The target is the MBD domain of putative methyl-CpG-binding domain protein 12 from Arabidopsis thaliana. Its site is an exposed strand and the surrounding loops, which an 80-residue minibinder meets with its second strand and second helix. All structures and binding outcomes here are computed predictions, not laboratory measurements.

Target sequence: TCDTWPSIPPIPTGWSRSVHIRSESTKFADVYYFPPSGERLRSSAEVQSFLDNHPEYVREGVNRSQFSFQIPKP

Starting binder, the first working design: PIRGAPFSVILKDENGNELVDENIKILEQMSDEQITVFGRLFARHGADVEVEFKDGKADIVVKSKDAKKLLKEAVKDFLQ

Predicted structure:
Amino acid sequence: TCDTWPSIPPIPTGWSRSVHIRSESTKFADVYYFPPSGERLRSSAEVQSFLDNHPEYVREGVNRSQFSFQIPKP
Amino acid sequence: PIRGAPFSVILKDENGNELVDENIKILEQMSDEQITVFGRLFARHGADVEVEFKDGKADIVVKSKDAKKLLKEAVKDFLQ
Repeated sequence: TCDTWPSIPPIPTGWSRSVHIRSESTKFADVYYFPPSGERLRSSAEVQSFLDNHPEYVREGVNRSQFSFQIPKP
Repeated sequence: PIRGAPFSVILKDENGNELVDENIKILEQMSDEQITVFGRLFARHGADVEVEFKDGKADIVVKSKDAKKLLKEAVKDFLQ
């Protein structure tokens, strides 16, 4: 079937996901996530470190698997 | 059953002004994948793009003085 492709995981409520696409290299993009508190998280490792220091989000059910730094292929 | 939550899309130029075009209806319920692909079309025409996904909405910010012209081109490419 043609509809079994991964989409980005649902973004945790109150968080945002930002994708920056540069005209010079449209094949690649920078992905960031922002918690409600406003920190910029640039990688899965930064998300994990952030969650380790912010158990309040972990209690709300936020976990590393909700974050994807991948983009669709061109 | 619905695959992935669709987003309501707003297009903005570099100054934050909303871009309006009669063909924008195609953007009303786009998946995250479709939105990213659409944003990439603007980049192929020379504009950096920032896409922000939040609370079921997606803002596509086209960093160009010619954002309206680029919208016409991106819509044309997307509908092909």

Binder Arg40 hydrogen-bonds to the backbone of target Thr26, Pro72 and Lys73; binder Ala43 touches target Thr26, and binder Asp48 hydrogen-bonds to target Ser23. Does the R40S+A43Q+D48I mutant gain or lose affinity?

It loses predicted affinity and is set aside. Binder Gln43 bonds to the backbone of target Arg22 and Ser23, but this probably cannot replace the hydrogen bonds lost at the other two positions.

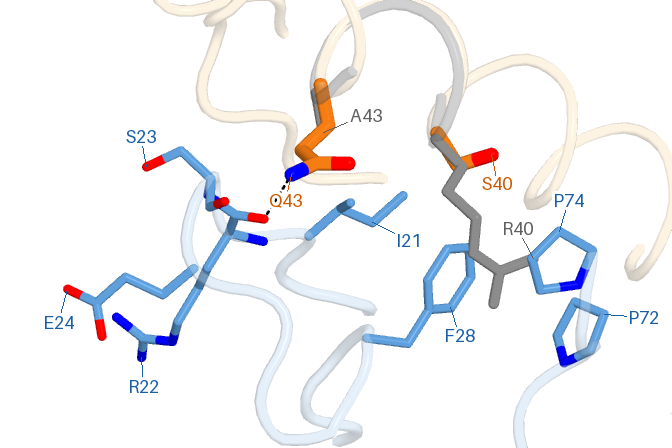
R40S and A43Q near target Ile21, Arg22 and Ser23, with old side chains gray, new ones orange and target residues blue. Here and below, any dashes link polar atoms that lie close in one sampled model; the text goes by what most predictions agree on, which may be fewer bonds.

Binder Thr36 rests on target Pro72, binder Gly39 grazes target Ile21, and binder Ala43 meets target Thr26. In which direction does T36F+G39I+A43T shift affinity?

Downward, in the prediction. Binder Phe36 and Ile39 reach target Trp5, but the binder moves and its Asp32 leaves target Ile8. The added bulk may not fit the original arrangement.

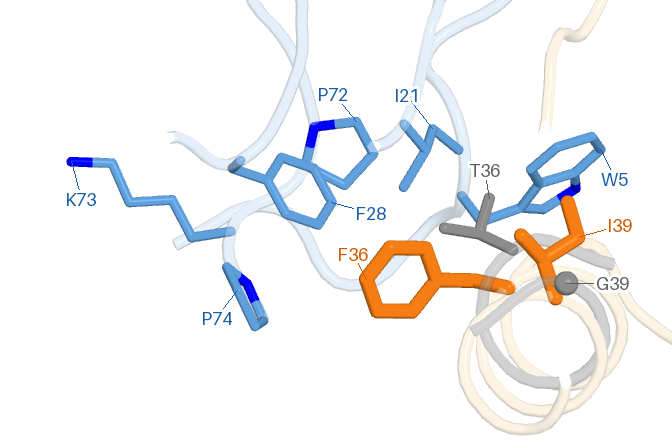
T36F and G39I near target Trp5, Phe28 and Pro72, with the old binder overlaid on the new pose.

Binder Asp32 touches target Ser7 and bonds to the backbone of Ile8; binder Glu50 lies against target His20, and binder Arg3 skims target Asp3. Does R3P+D32M+E50I make the binder stick better?

Yes, predicted binding improves, and this becomes the working design. Binder Met32 settles against target Ile8 and Ile11, while binder Ile50 stays on target His20. Nonpolar side chains plausibly suit these surfaces better than acids, although no change is tested alone.

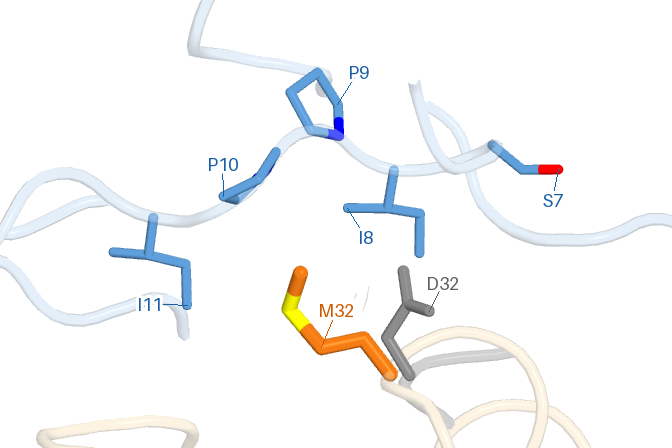
D32M beside target Ile8 and Ile11.

Binder Thr36 contacts target Ile71 and Pro72, binder Asp48 bonds to target Ser23, and binder Val51 pairs with the backbone of target Val19. If T36Y+D48K+V51W were the only difference from the working design, would binding remain the same?

No, it is expected to decrease. Both aromatic rings find contacts, including target Phe28, but the binder shifts and its Met32 leaves target Ile8 and Ile11. Crowding and the lost bonds to target Ser23 are likely causes.

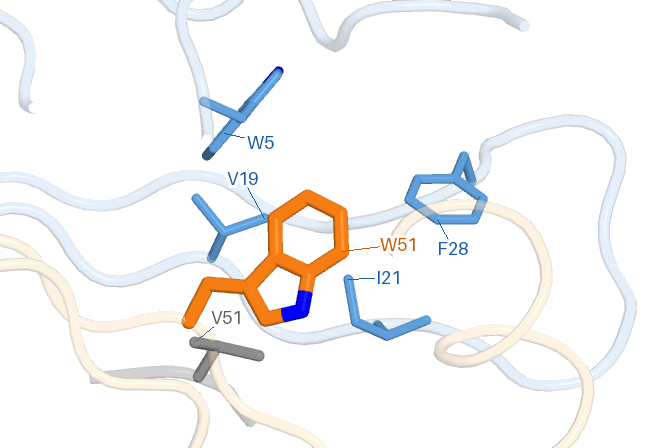
V51W among target Trp5, Val19, Ile21 and Phe28.

Binder Pro1 and Asn23 make no lasting target contact, whereas binder Thr36 meets target Ile71 and Pro72. Does P1M+N23K+T36I disrupt association?

No, modelled association is essentially unaffected, and the working design stays. Binder Ile36 touches target Val19 and Pro72. Branched like threonine, it probably fits much the same space.

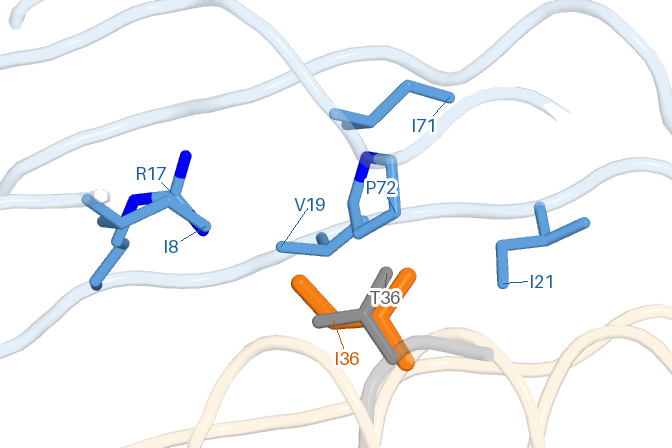
T36I near target Val19 and Pro72.

Binder Met32 covers target Ile8 and Ile11, binder Arg44 brushes target Thr26, and binder Val49 pairs with the backbone of target Ile21. Can M32W+R44Q+V49Y be regarded as beneficial?

No, it is predicted to be severely detrimental. Binder Tyr49 keeps the pairing, but binder Trp32 lands on target Pro6, and the repositioned helix loses contacts with target Pro72. The large rings may force this rearrangement.

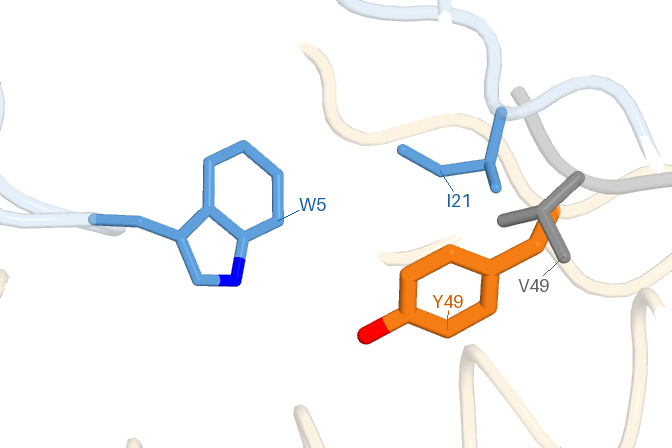
V49Y with target Trp5 and Ile21.

Binder Phe7 grazes target Ile11, binder Ile50 leans on target His20, and binder Val51 pairs with target Val19. Does the F7M+I50D+V51I mutant gain or lose affinity?

Neither; computed affinity is about unchanged, and nothing is kept. Binder Ile51 preserves the pairing, and binder Asp50 hydrogen-bonds to target His20, perhaps making up for lost nonpolar contact.

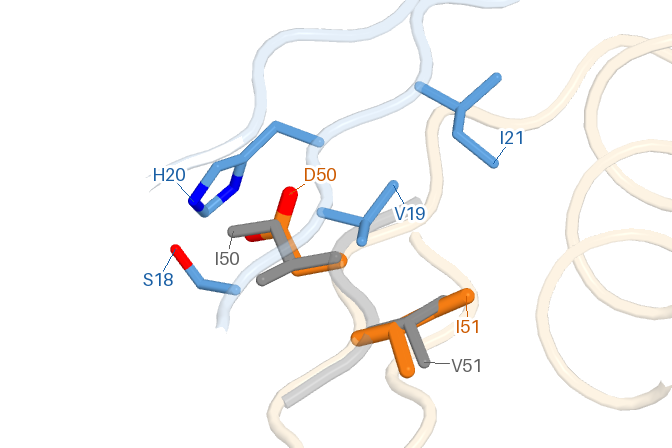
V51I and I50D along target Val19 and His20.

Binder Ile2 and Asn15 sit in loops without steady target contact, while binder Val51 pairs with target Val19. Which way does I2P+N15D+V51I move affinity?

Upward; predicted affinity rises, making this the working design. The pairing persists, and binder Glu33 trades target Pro72 for Ser7. The contacts do not explain the gain, and V51I also appears in the preceding neutral mutant.

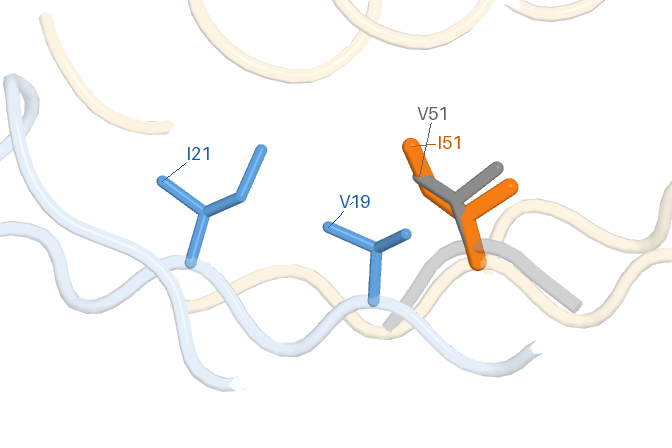
V51I beside target Val19 and Ile21.

Binder Arg40 bonds to the backbone of target Thr26 and Pro72, binder Arg44 rests on target Thr26, and binder Ser8 has no regular target partner. Does S8D+R40M+R44E tighten binding?

No, predicted binding stays roughly where it was, so the mutant is dropped. Binder Met40 lies against target Ile21, Ile71, Pro72 and Pro74, and this nonpolar packing may balance the lost hydrogen bonds.

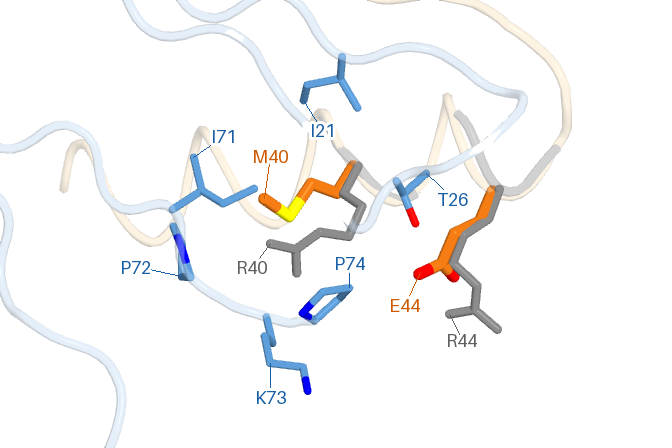
R40M and R44E near target Thr26, Ile71 and Pro72.

Binder Met32 contacts target Ile8 and Ile11, binder Gln34 meets target Trp5, and binder Arg44 meets target Thr26. With M32V+Q34M+R44H, would binding remain the same?

Yes, about the same in the prediction, and the working design stands. Binder Val32 holds only target Ile8, while binder His44 hydrogen-bonds to target Thr26. A smaller nonpolar side chain seems tolerable at binder position 32.

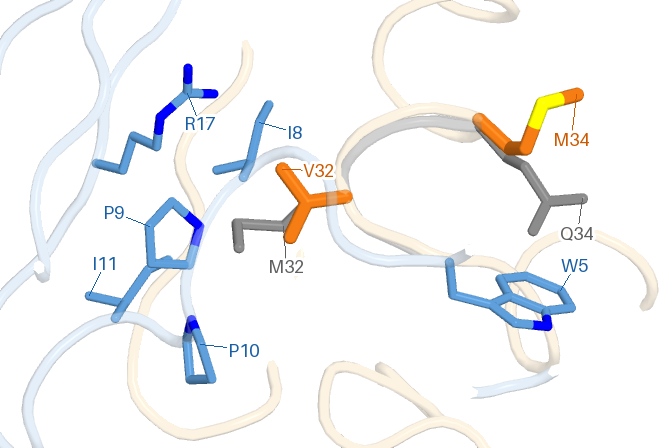
M32V and Q34M near target Trp5, Ile8 and Ile11.

Binder Gln34 and Val37 touch target Trp5, the valine also reaching target Pro72; binder Arg40 bonds to target Thr26 and Pro72. Does Q34E+V37T+R40M disrupt association?

No, computed association is about level, and the changes are not kept. Binder Met40 meets target Ile21, Ile71 and Pro72, possibly offsetting the departure of binder Glu34 and Thr37 from target Trp5.

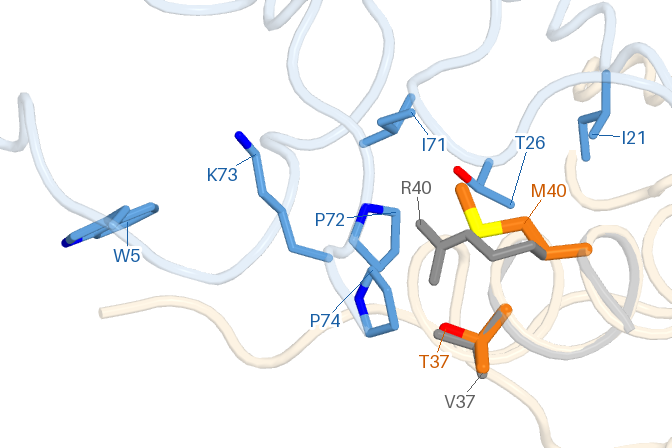
R40M and V37T near target Trp5, Ile71 and Pro72.

Binder Glu33 touches target Trp5 and Ser7 and bonds to the backbone of Ile8. Binder Gly39 skims target Ile21, with which binder Val49 pairs. Is E33W+G39M+V49I beneficial for engaging the target?

No, it is predicted to be slightly detrimental. Binder Trp33 spans target Trp5, Ile8 and Gln70 through Pro72, but the wider contact may not repay the lost hydrogen bond.

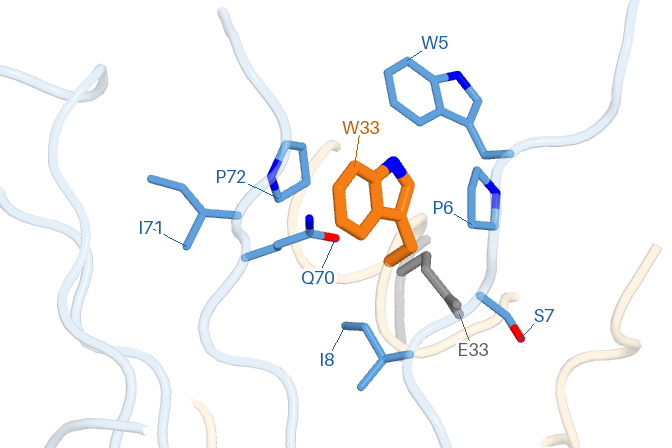
E33W among target Trp5, Ile8, Gln70 and Pro72.

Binder Ile50 lies on target His20, while binder Glu28 and Asp66 lack stable target contacts. Does the E28N+I50D+D66N mutant gain or lose affinity?

Neither; predicted affinity holds, as does the working design. Binder Asp50 hydrogen-bonds to target His20 and forms a salt bridge with target Arg22. The cost of pulling water from these charges may cancel the benefit.

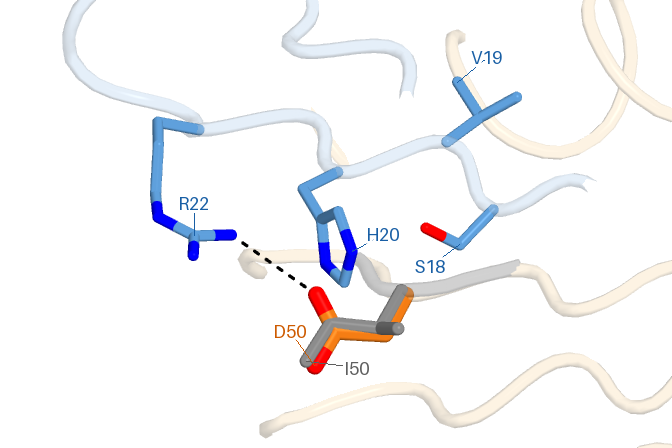
I50D with target His20 and Arg22.

Binder Met32 sits against target Ile8 and Ile11, binder Gln34 touches target Trp5, and binder Ser8 has no steady target partner. In which direction does S8P+M32Q+Q34E shift affinity?

Slightly downward, as modelled. Binder Gln32 keeps both isoleucine contacts and hydrogen-bonds to target Arg17. An amide may suit that oily patch less well, or proline may strain the binder's first strand.

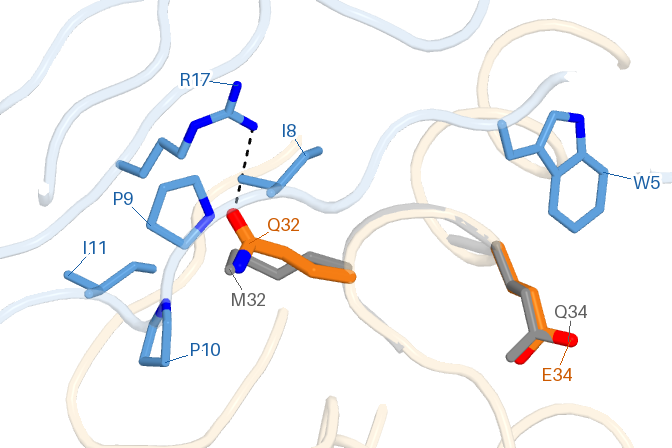
M32Q and Q34E near target Trp5, Ile8, Ile11 and Arg17.

Binder Val37 contacts target Trp5 and Pro72, binder Ala47 brushes target Ile21 and Ser23, and binder Ile50 meets target His20. Does V37T+A47E+I50E make the binder stick better?

No, predicted binding worsens. Binder Thr37 scarcely reaches target Pro72, and binder Glu33 loses its bond to target Ile8. Binder Glu50 touches target His20 without the hydrogen bond aspartate makes, so its charge may go uncompensated.

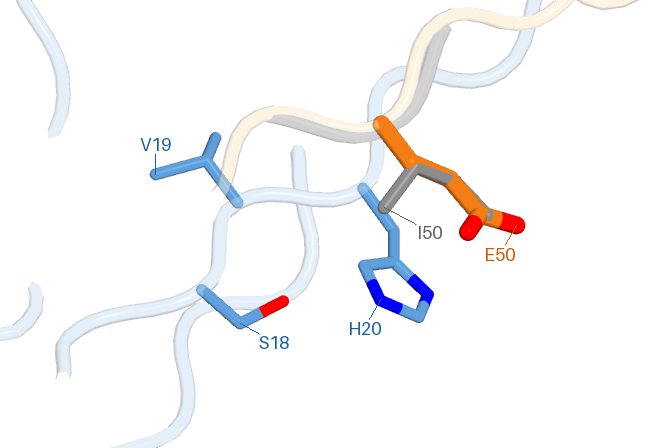
I50E beside target Ser18, Val19 and His20.

Binder Arg40 bonds to target Thr26 and Pro72, binder Arg44 leans on target Thr26, and binder Phe38 makes no persistent target contact. If F38M+R40M+R44K were the only difference, would binding remain the same?

No, it is predicted to increase, and these changes are kept. Binder Met40 nestles against target Ile71 and Pro72, and binder Asp55 gains a hydrogen bond to the backbone of target Gly14. R40M also occurs in two neutral mutants, so the accompanying changes probably matter.

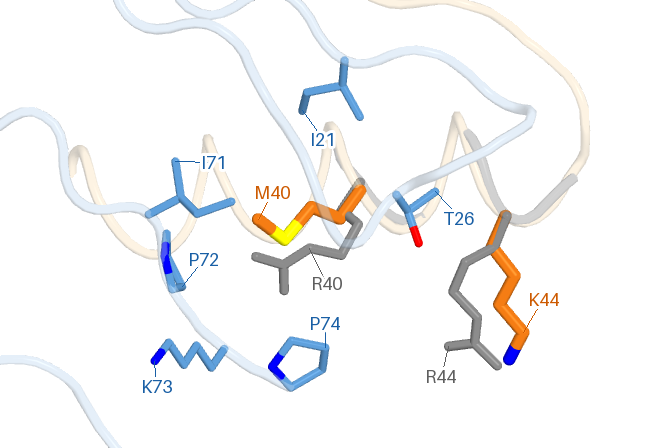
R40M and R44K near target Thr26, Ile71 and Pro72.

This last mutant is the best of the series, with a confidently modelled interface and far better predicted binding than the start. It carries I2P+R3P+N15D+D32M+F38M+R40M+R44K+E50I+V51I.

Final sequence: PPPGAPFSVILKDEDGNELVDENIKILEQMSMEQITVMGMLFAKHGADVIIEFKDGKADIVVKSKDAKKLLKEAVKDFLQ

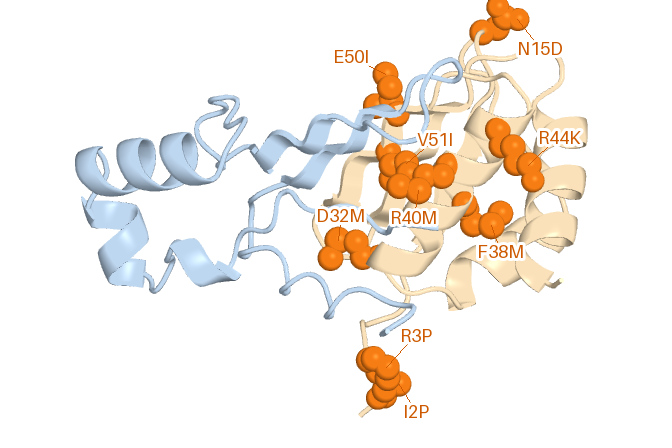
The final complex, with the target pale blue, the binder pale orange and side chains that differ from the start as orange spheres.

The predictions favor a binder that extends the target's sheet, pairing binder positions 49, 51 and 53 with the backbone of target Ile21, Val19 and Arg17. Compact branched side chains suit the first two, and binder Phe53 covers target Ile11. Opposite target His20, isoleucine or aspartate appears preferable to glutamate, and binder Asp48 supplies hydrogen bonds to target Ser23.

On the binder's helix, they favor a moderate nonpolar side chain at 32 for target Ile8 and Ile11, glutamate at 33 for the backbone of target Ile8, and compact residues at 36 and 37 for target Pro72. Binder position 40 appears to need length, whether arginine for hydrogen bonds or methionine for packing. Because every mutant combines changes, these preferences are inferences. The clearest thing to avoid is added aromatic bulk at binder positions 32, 36, 49 or 51, which repeatedly accompanies a displaced binder and weaker predicted binding.